# Designing a minibinder for phage regulatory protein CII from Neisseriales

Target sequence: MALSINDAAHKTVYAAGGPKVIAARLDASESVIRAKANPNDDSRWFYLPEAVELMSLTGDHRILESMADEFGYLLTQIPEEIDSADRALIHMVSDSIKGQGDEANIRRALAGLKSINGSTLRRKINQLQAYLAQVAQAVDD

Starting binder: SMSPEEERREALRTLVPRGRKGLDAVLRMLDAEDPVAELDAYLAEEGMTAEQFKALLRGLAENAEPDHAPAVTETVDLTIAYLEQVEASRN

Computed backbone of the complex, before any changes:
């Protein structure tokens, strides 16, 4: 069963040490955090910026994942340690590919990076897998 | 005789199941502490060489529908570049 946003918030708080620990880190009331993290309590909710801060503090992104699942989107993470030069190079490769870039252009652009960006490749592989799943269904008809 | 579209469809029926397995293996490599070991285990399990695996991936791009061919080709090219980087790290 797909994880609801309320269940994702609950699991995020408790995996990180529970409401007391999270309240201290957010400079918030423990009782308020406990209520917000309770999936059966409809009287209190994490505000959107609080949910972002919670995910940032814990490194646990299942709230974001549950939101994407709700709307039928796939998530791909961009590495936080990519510097601005690497981001610019990735954008330049992406622009060339949109213009029907060939294999040689892709290999030359990637040679300017220290390593293949794992998050970018994961995202593209996940997109390809989604396409291939549709193809598999279509060719069986 | 088969039309070009029918030939592409038949090729994909053969290539897609193995291609999806291979892409899953690449995803495991991206998560692995030792991507070389993961690649070698996958190749041994499937009974293929690294060059045969890359050829399988190229086959997916060659048979992609025109509307998807640029995106598929991009992903295949990046995957092959990653595999070559992993192979190079062994030496």
């Amino acid at each position: 069963m797909a994880l609801s946003i309320n269940d994702a918030a609950h699991k995020t708080v408790y995996a990180a040490g529970g409401p007391k620990v999270i309240a201290a880190r957010l400079d918030a009331s423990e009782s308020v955090i406990r209520a917000k993290a309770n999936p059966n309590d409809d009287s209190r909710w994490f505000y959107l910026p609080e949910a972002v801060e919670l995910m940032s503090l814990t490194g646990d992104h299942r709230i974001l994942e549950s939101m994407a699942d709700e709307f039928g989107y796939l998530l791909t993470q961009i590495p936080e340690e990519i510097d601005s030069a690497d981001r610019a190079l990735i954008h330049m490769v992406s622009d060339s590919i949109k213009g029907q870039g060939d294999e040689a252009n892709i290999r030359r652009a990637l040679a300017g990076l220290k390593s293949i960006n794992g998050s970018t490749l994961r995202r593209k592989i996940n997109q390809l897998q989604a396409y291939l799943a549709q193809v598999a269904q279509a060719v069986d008809d | 005789s088969m039309s070009p579209e029918e030939e592409r469809r038949e090729a994909l029926r053969t290539l897609v199941p193995r291609g999806r397995k291979g892409l899953d293996a690449v995803l495991r490599m991206l998560d692995a502490e030792d991507p070389v070991a993961e690649l070698d285990a996958y190749l041994a399990e499937e009974g293929m060489t690294a060059e045969q695996f890359k050829a399988l991936l190229r086959g997916l791009a060659e048979n992609a529908e025109p509307d998807h061919a640029p995106a598929v080709t991009e992903t295949v090219d990046l995957t092959i570049a990653y595999l070559e980087q992993v192979e190079a790290s062994r030496n």

All structures and binding effects here are computed predictions, not measurements.

## L12->F + L27->I + V76->Y

Q: Is this version predicted to bind better than the starting design?

A: Yes, and it becomes the best design so far. On binder helix 1, F12 reaches target Y131, L132 and V135, where leucine met only V135, while I27 keeps target R122 and I125. Position 76, on helix 4, goes from grazing target L128 to grazing S94. The binder shifts, with E74 gaining a salt bridge to target R87 and D77 a hydrogen bond to target S94. The larger hydrophobic ring at 12 may help, but no change is isolated.

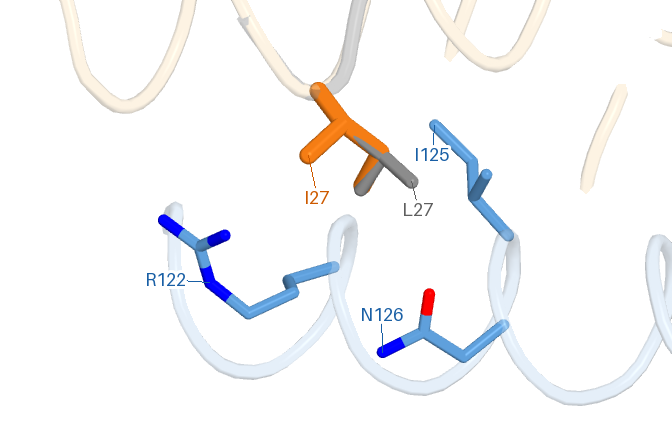
L27->I beside target R122, I125 and N126, with the old side chain gray, the new one orange and target residues blue. The close-ups each come from a single predicted structure, whose polar contacts are dashed; the text goes by what most predictions agree on, which may be fewer bonds.

## E62->D + A81->S

Q: Does this pair weaken the modelled interaction?

A: Yes, greatly. Position 62, on binder helix 3, loses its faint contact with target K98. On helix 4, A81 lies against target I90 and I116, whereas serine meets K114 instead. A hydroxyl probably suits that hydrophobic spot poorly.

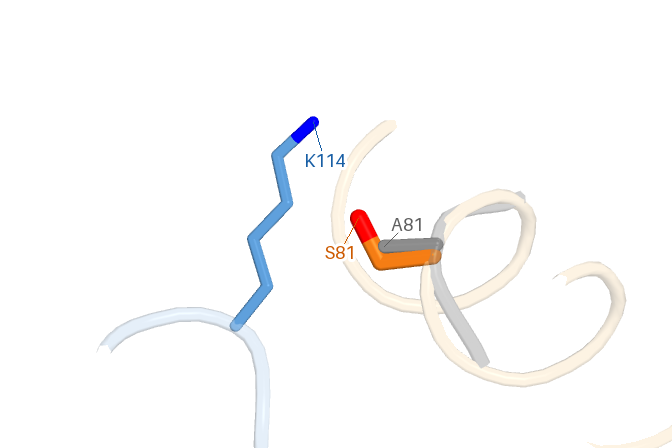
A81->S beside target K114.

## E74->D + Y82->F

Q: Is this variant predicted to be the better binder?

A: Yes, and both helix 4 changes carry forward. Binder D74 keeps the salt bridges to target R87 and K124, though it lies near the like-charged target E80. F82 retains target I116 and L121. Shedding a hydroxyl may suit these hydrophobic neighbours, but the similar contacts leave the gain unexplained.

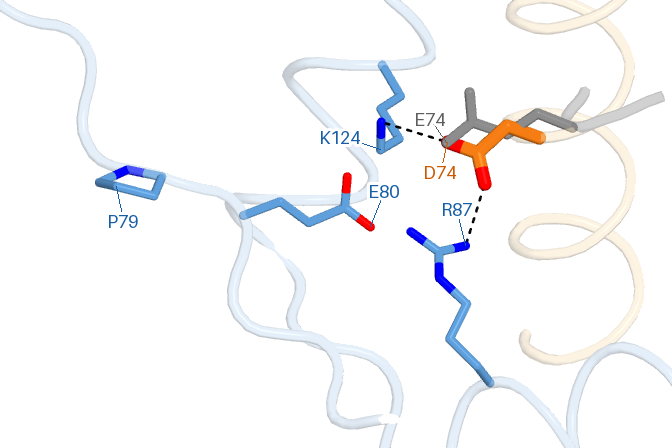
E74->D among target E80, R87 and K124.

## L60->E + Q85->M

Q: What is the predicted consequence for binding?

A: Greatly reduced binding, with no reliable placement on the target. Binder L60, on helix 3, touches target L132, and Q85, on helix 4, hydrogen-bonds to the backbone of target K114 and I116. Glutamate brings charge to a hydrophobic contact, and methionine cannot replace those bonds. Either could be responsible.

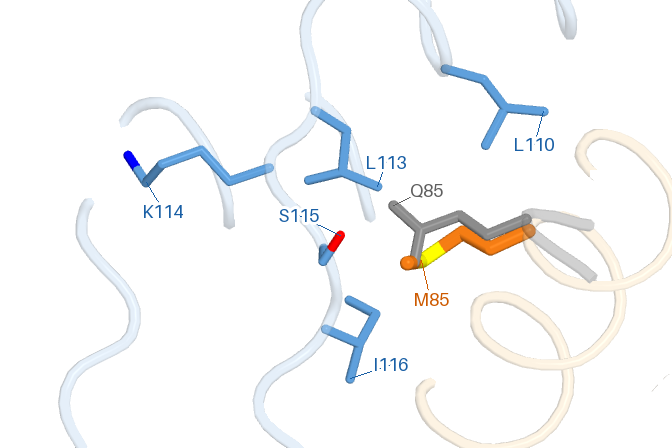
Q85->M, laid onto the earlier pose, near target K114, S115 and I116.

## L23->F + I80->T

Q: Is this version expected to outdo the best design so far?

A: No, it is much poorer. On binder helix 1, F23 adds target L132 to leucine's contacts with I125, L128 and Q129. On helix 4, the smaller, polar T80 loses target I97. The binder shifts and its D74 separates from target R87, so extra local contact need not improve the whole.

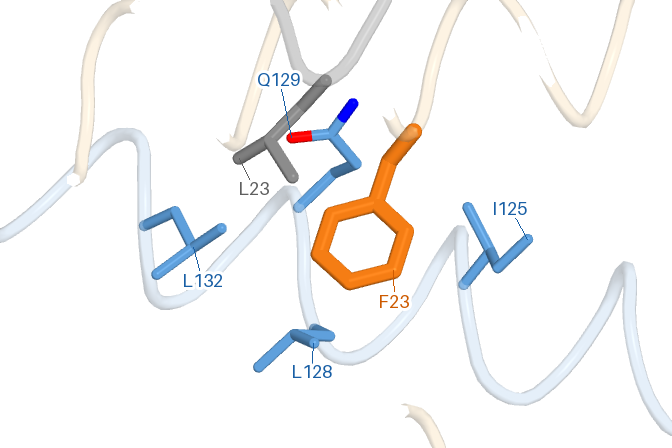
L23->F among target I125, L128, Q129 and L132.

## H68->F + A81->Y

Q: Do these helix 4 changes weaken the predicted interaction?

A: Yes, severely. Binder F68 keeps histidine's contact with target Y131, but Y81 loses target I90 and I116. The binder moves, and its D77 loses hydrogen bonds to target H91 and S94. Tyrosine may be too large for alanine's space.

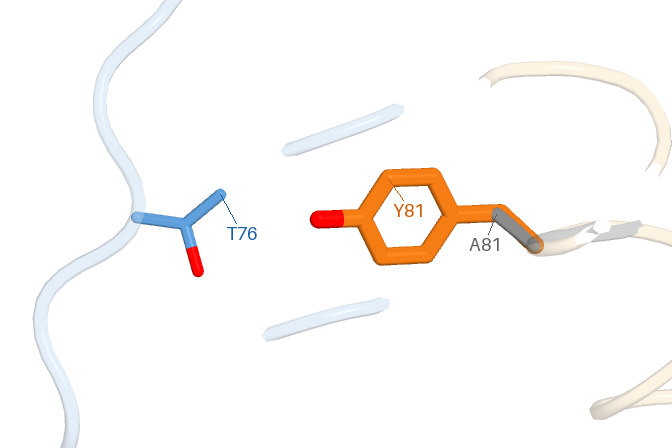
A81->Y with target T76.

## R13->V + R58->L

Q: Is this variant predicted to bind better?

A: No, it is comparable and is not kept. Binder V13, on helix 1, still touches target V139, and L58, on helix 3, still touches target K98. Neither contact seems to require arginine's charge.

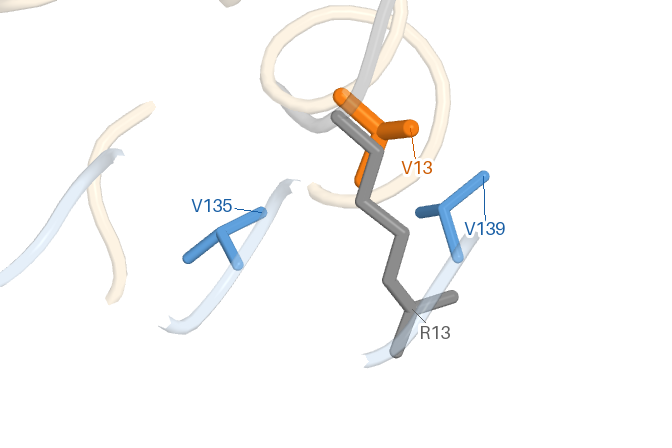
R13->V beside target V135 and V139.

## L78->I + A81->D + F82->M

Q: How is binding expected to respond?

A: It falls sharply, and the complex becomes uncertain. On binder helix 4, L78 meets target I82 and K124, A81 meets I90 and I116, and F82 meets I116 and L121. Placing aspartate among hydrophobic groups is a plausible cause, though reshaping its two neighbours may also matter.

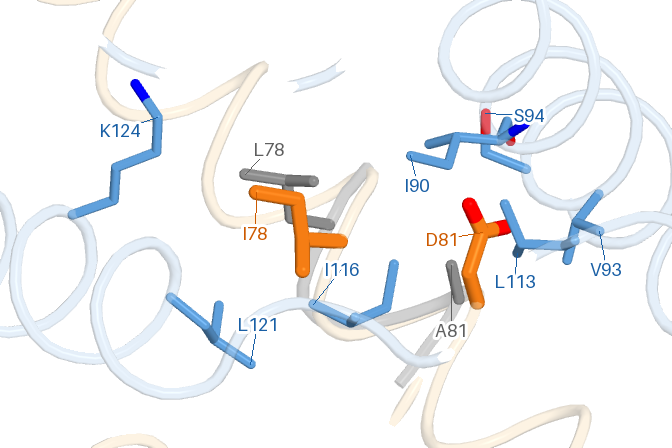
L78->I and A81->D, laid onto the earlier pose, near target I90, I116 and K124.

## L23->Q + D74->H + E84->V

Q: Does the prediction make this a better binder?

A: No, a far poorer one, without a dependable binding position. Binder Q23 puts a polar group where leucine meets target I125 and L128. H74 removes the acid paired with target R87 and K124. On helix 4, V84 is shorter than the glutamate spanning target V93, I97, I106 and L110. Their effects cannot be separated.

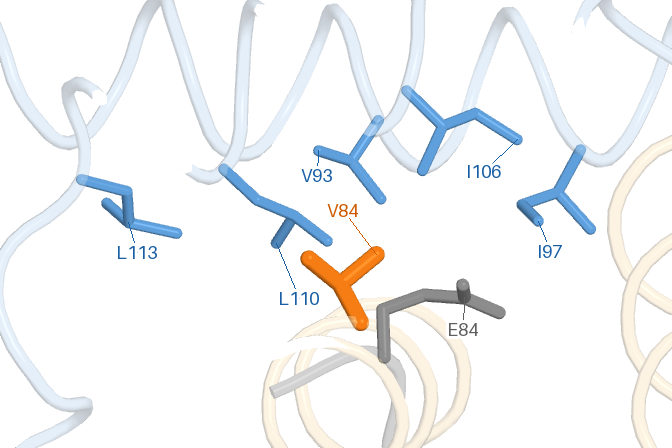
E84->V, laid onto the earlier pose, near target V93, I97, I106 and L110.

## F12->I + H68->Y + Q85->E

Q: Do these changes loosen the modelled interaction?

A: Yes, considerably. Binder I12 only brushes target V135 and V139, giving up the ring's broad contact. Y68 retains target Y131. E85 touches target I116 but loses glutamine's backbone hydrogen bonds, probably because a carboxylate cannot donate them. The binder also shifts.

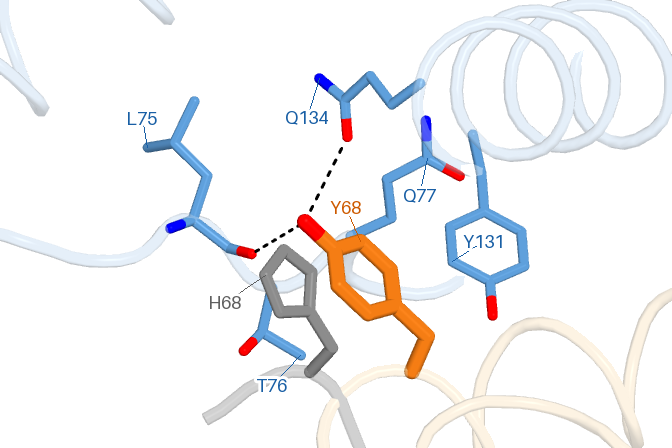
H68->Y near target Q77, Y131 and Q134.

## L23->Y + D74->W

Q: Is this variant predicted to be better?

A: No, much worse. Binder Y23 keeps target I125 and L128 but loses Q129. W74 still touches target K124, yet forfeits both salt bridges, and nearby binder L78 loses its contacts. Aromatic bulk seems a poor substitute for complementary charge.

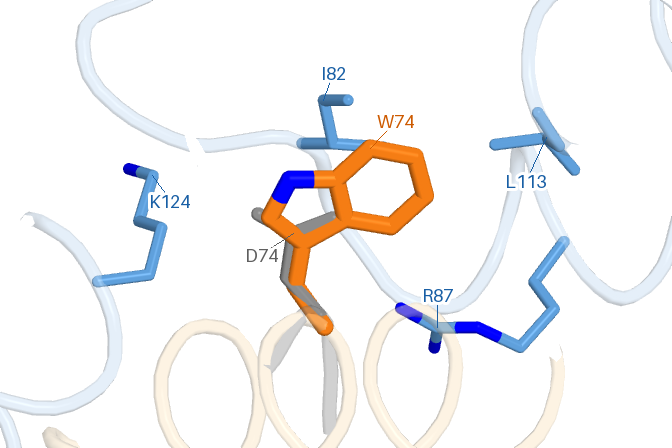
D74->W near target I82, R87 and K124.

## L60->E + H68->E + V72->S

Q: What binding effect is predicted?

A: A large reduction, with no convincing bound arrangement. Binder L60 touches target L132, H68 touches Y131, and V72, on helix 4, touches L128 and Y131. Two acids and a serine probably cover this hydrophobic patch poorly.

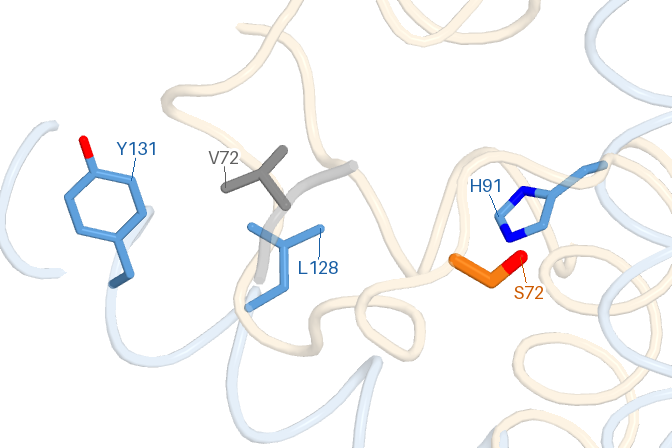
V72->S, laid onto the earlier pose, near target H91, L128 and Y131.

## R58->P + D74->P

Q: Is this version expected to beat the best design so far?

A: No, it is far poorer and cannot be placed with confidence. Binder R58 lies against target K98, while D74 pairs with target R87 and K124. The prolines remove the acid and may disrupt binder helices 3 and 4.

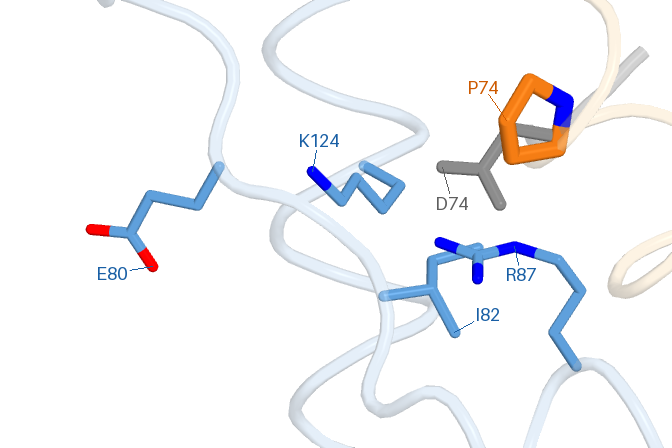
D74->P near target E80, R87 and K124.

## E45->R + R58->T

Q: Does this pair weaken the predicted interaction?

A: No, it tightens, and both changes are kept. Position 45, on binder helix 2, has no lasting target contact before or after. T58 retains target K98, while binder D77 and I80 gain packing against target H91 and S94, respectively. Removing a positive charge beside K98 might help, but the leucine variant also does that without a gain, so the cause is unclear.

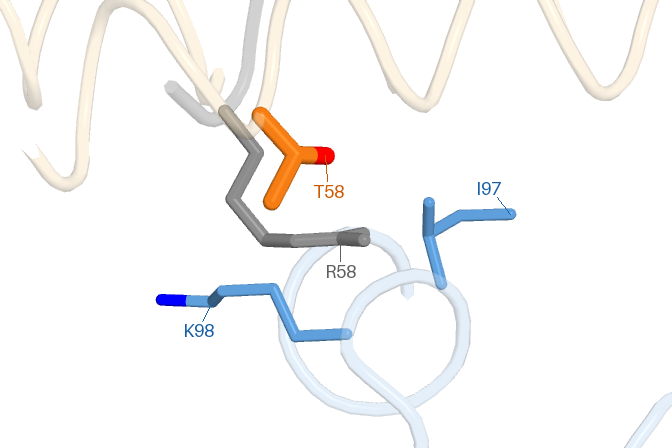
R58->T beside target I97 and K98.

## R8->E + T79->V

Q: Is this variant predicted to be the better binder?

A: No, it is worse. Position 8, on binder helix 1, stays off the interface. On helix 4, V79 rests against target I125, where threonine only grazes L121 and I125, but binder F82 loses target I116. That trade may be unfavorable.

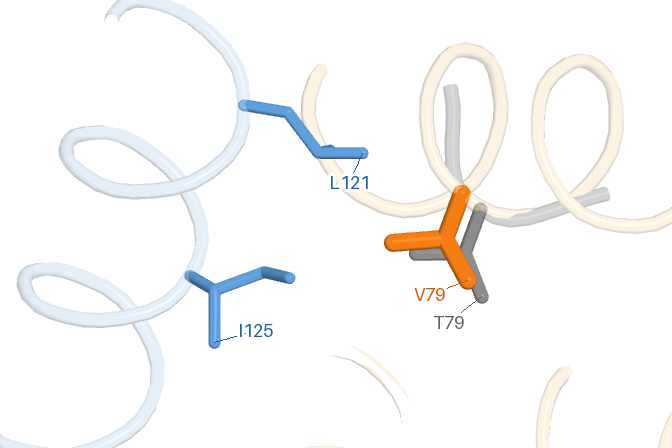
T79->V beside target L121 and I125.

## E65->P + Q85->A + V86->I

Q: What is the expected effect on binding?

A: A steep reduction. Binder loop position 65 skims target Y131 either way, and I86, on helix 4, gains only a faint contact with target L110. A85 loses glutamine's bonds to the target K114 and I116 backbone. The binder shifts and its D74 leaves target K124, suggesting that Q85 helps anchor the helix.

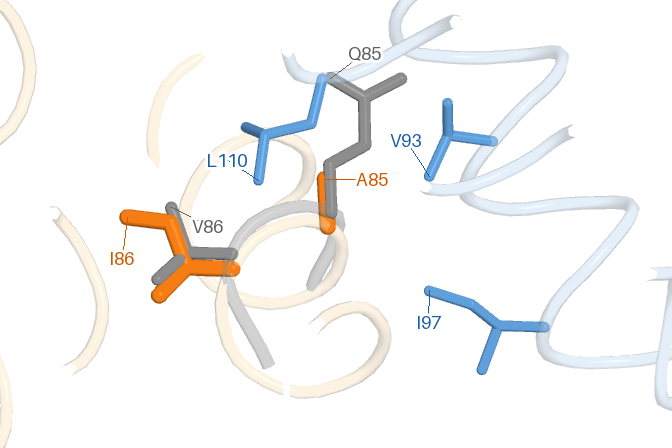
Q85->A and V86->I near target V93, I97 and L110.

## I27->V + D77->S + T79->M

Q: Is this version predicted to improve on the best design so far?

A: No, it is much poorer. Binder V27 keeps target I125 but loses R122, while M79 gains firmer contact with I125. On helix 4, S77 loses aspartate's hydrogen bonds to target H91 and S94, perhaps because it is shorter and uncharged.

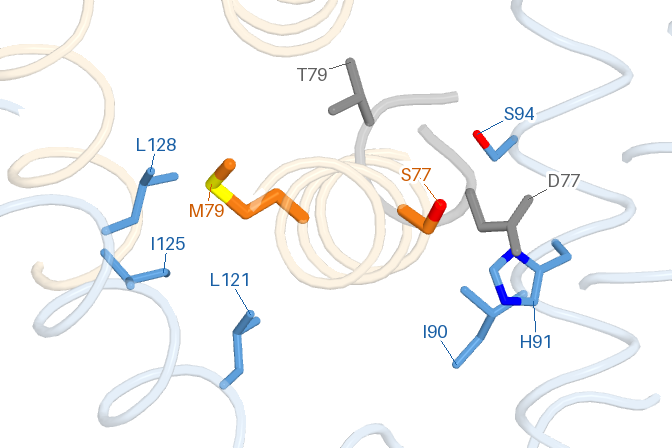
D77->S and T79->M near target H91, S94, L121 and I125.

## What this target wants

The best design overall carries L12->F + L27->I + E45->R + R58->T + E74->D + V76->Y + Y82->F and is predicted to bind far better than the start.

Final binder: SMSPEEERREAFRTLVPRGRKGLDAVIRMLDAEDPVAELDAYLAREGMTAEQFKALLTGLAENAEPDHAPAVTDTYDLTIAFLEQVEASRN

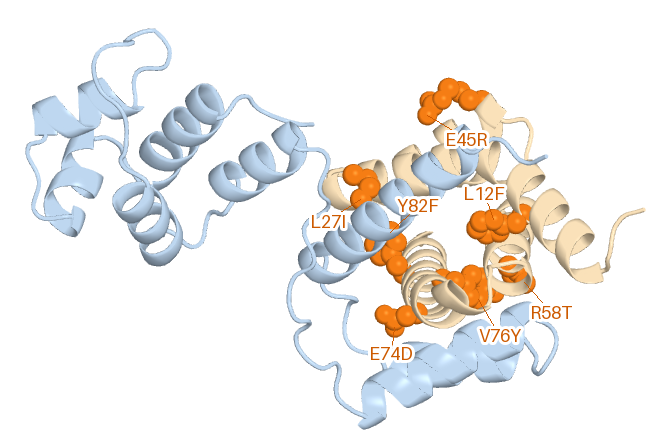
The final complex, with the target pale blue, the binder pale orange and side chains that differ from the start as orange spheres.

Binder helices 1 and 4 carry most of the interface. Because changes come in groups, individual preferences are inferred.

The predictions favor hydrophobic cover along the target helix from L121 to V135, supplied by binder F12, V16, L23, I27, L30, V72 and F82. They also favor a small A81 against target I90 and I116, and I80 against target I97.

Polar anchors surround this packing. The favored design has an acid at binder 74 for target R87 and K124, D77 for target H91 and S94, and a hydrogen-bond donor, Q85, for the target K114 and I116 backbone. Binder D24 and D31 pair with target Q129 and R122 but are never varied.

The predictions argue against aromatic or polar replacements at binder 23, bulk or polarity at 81, an acid at 60, prolines within helices, and removing the anchors at 74, 77 or 85.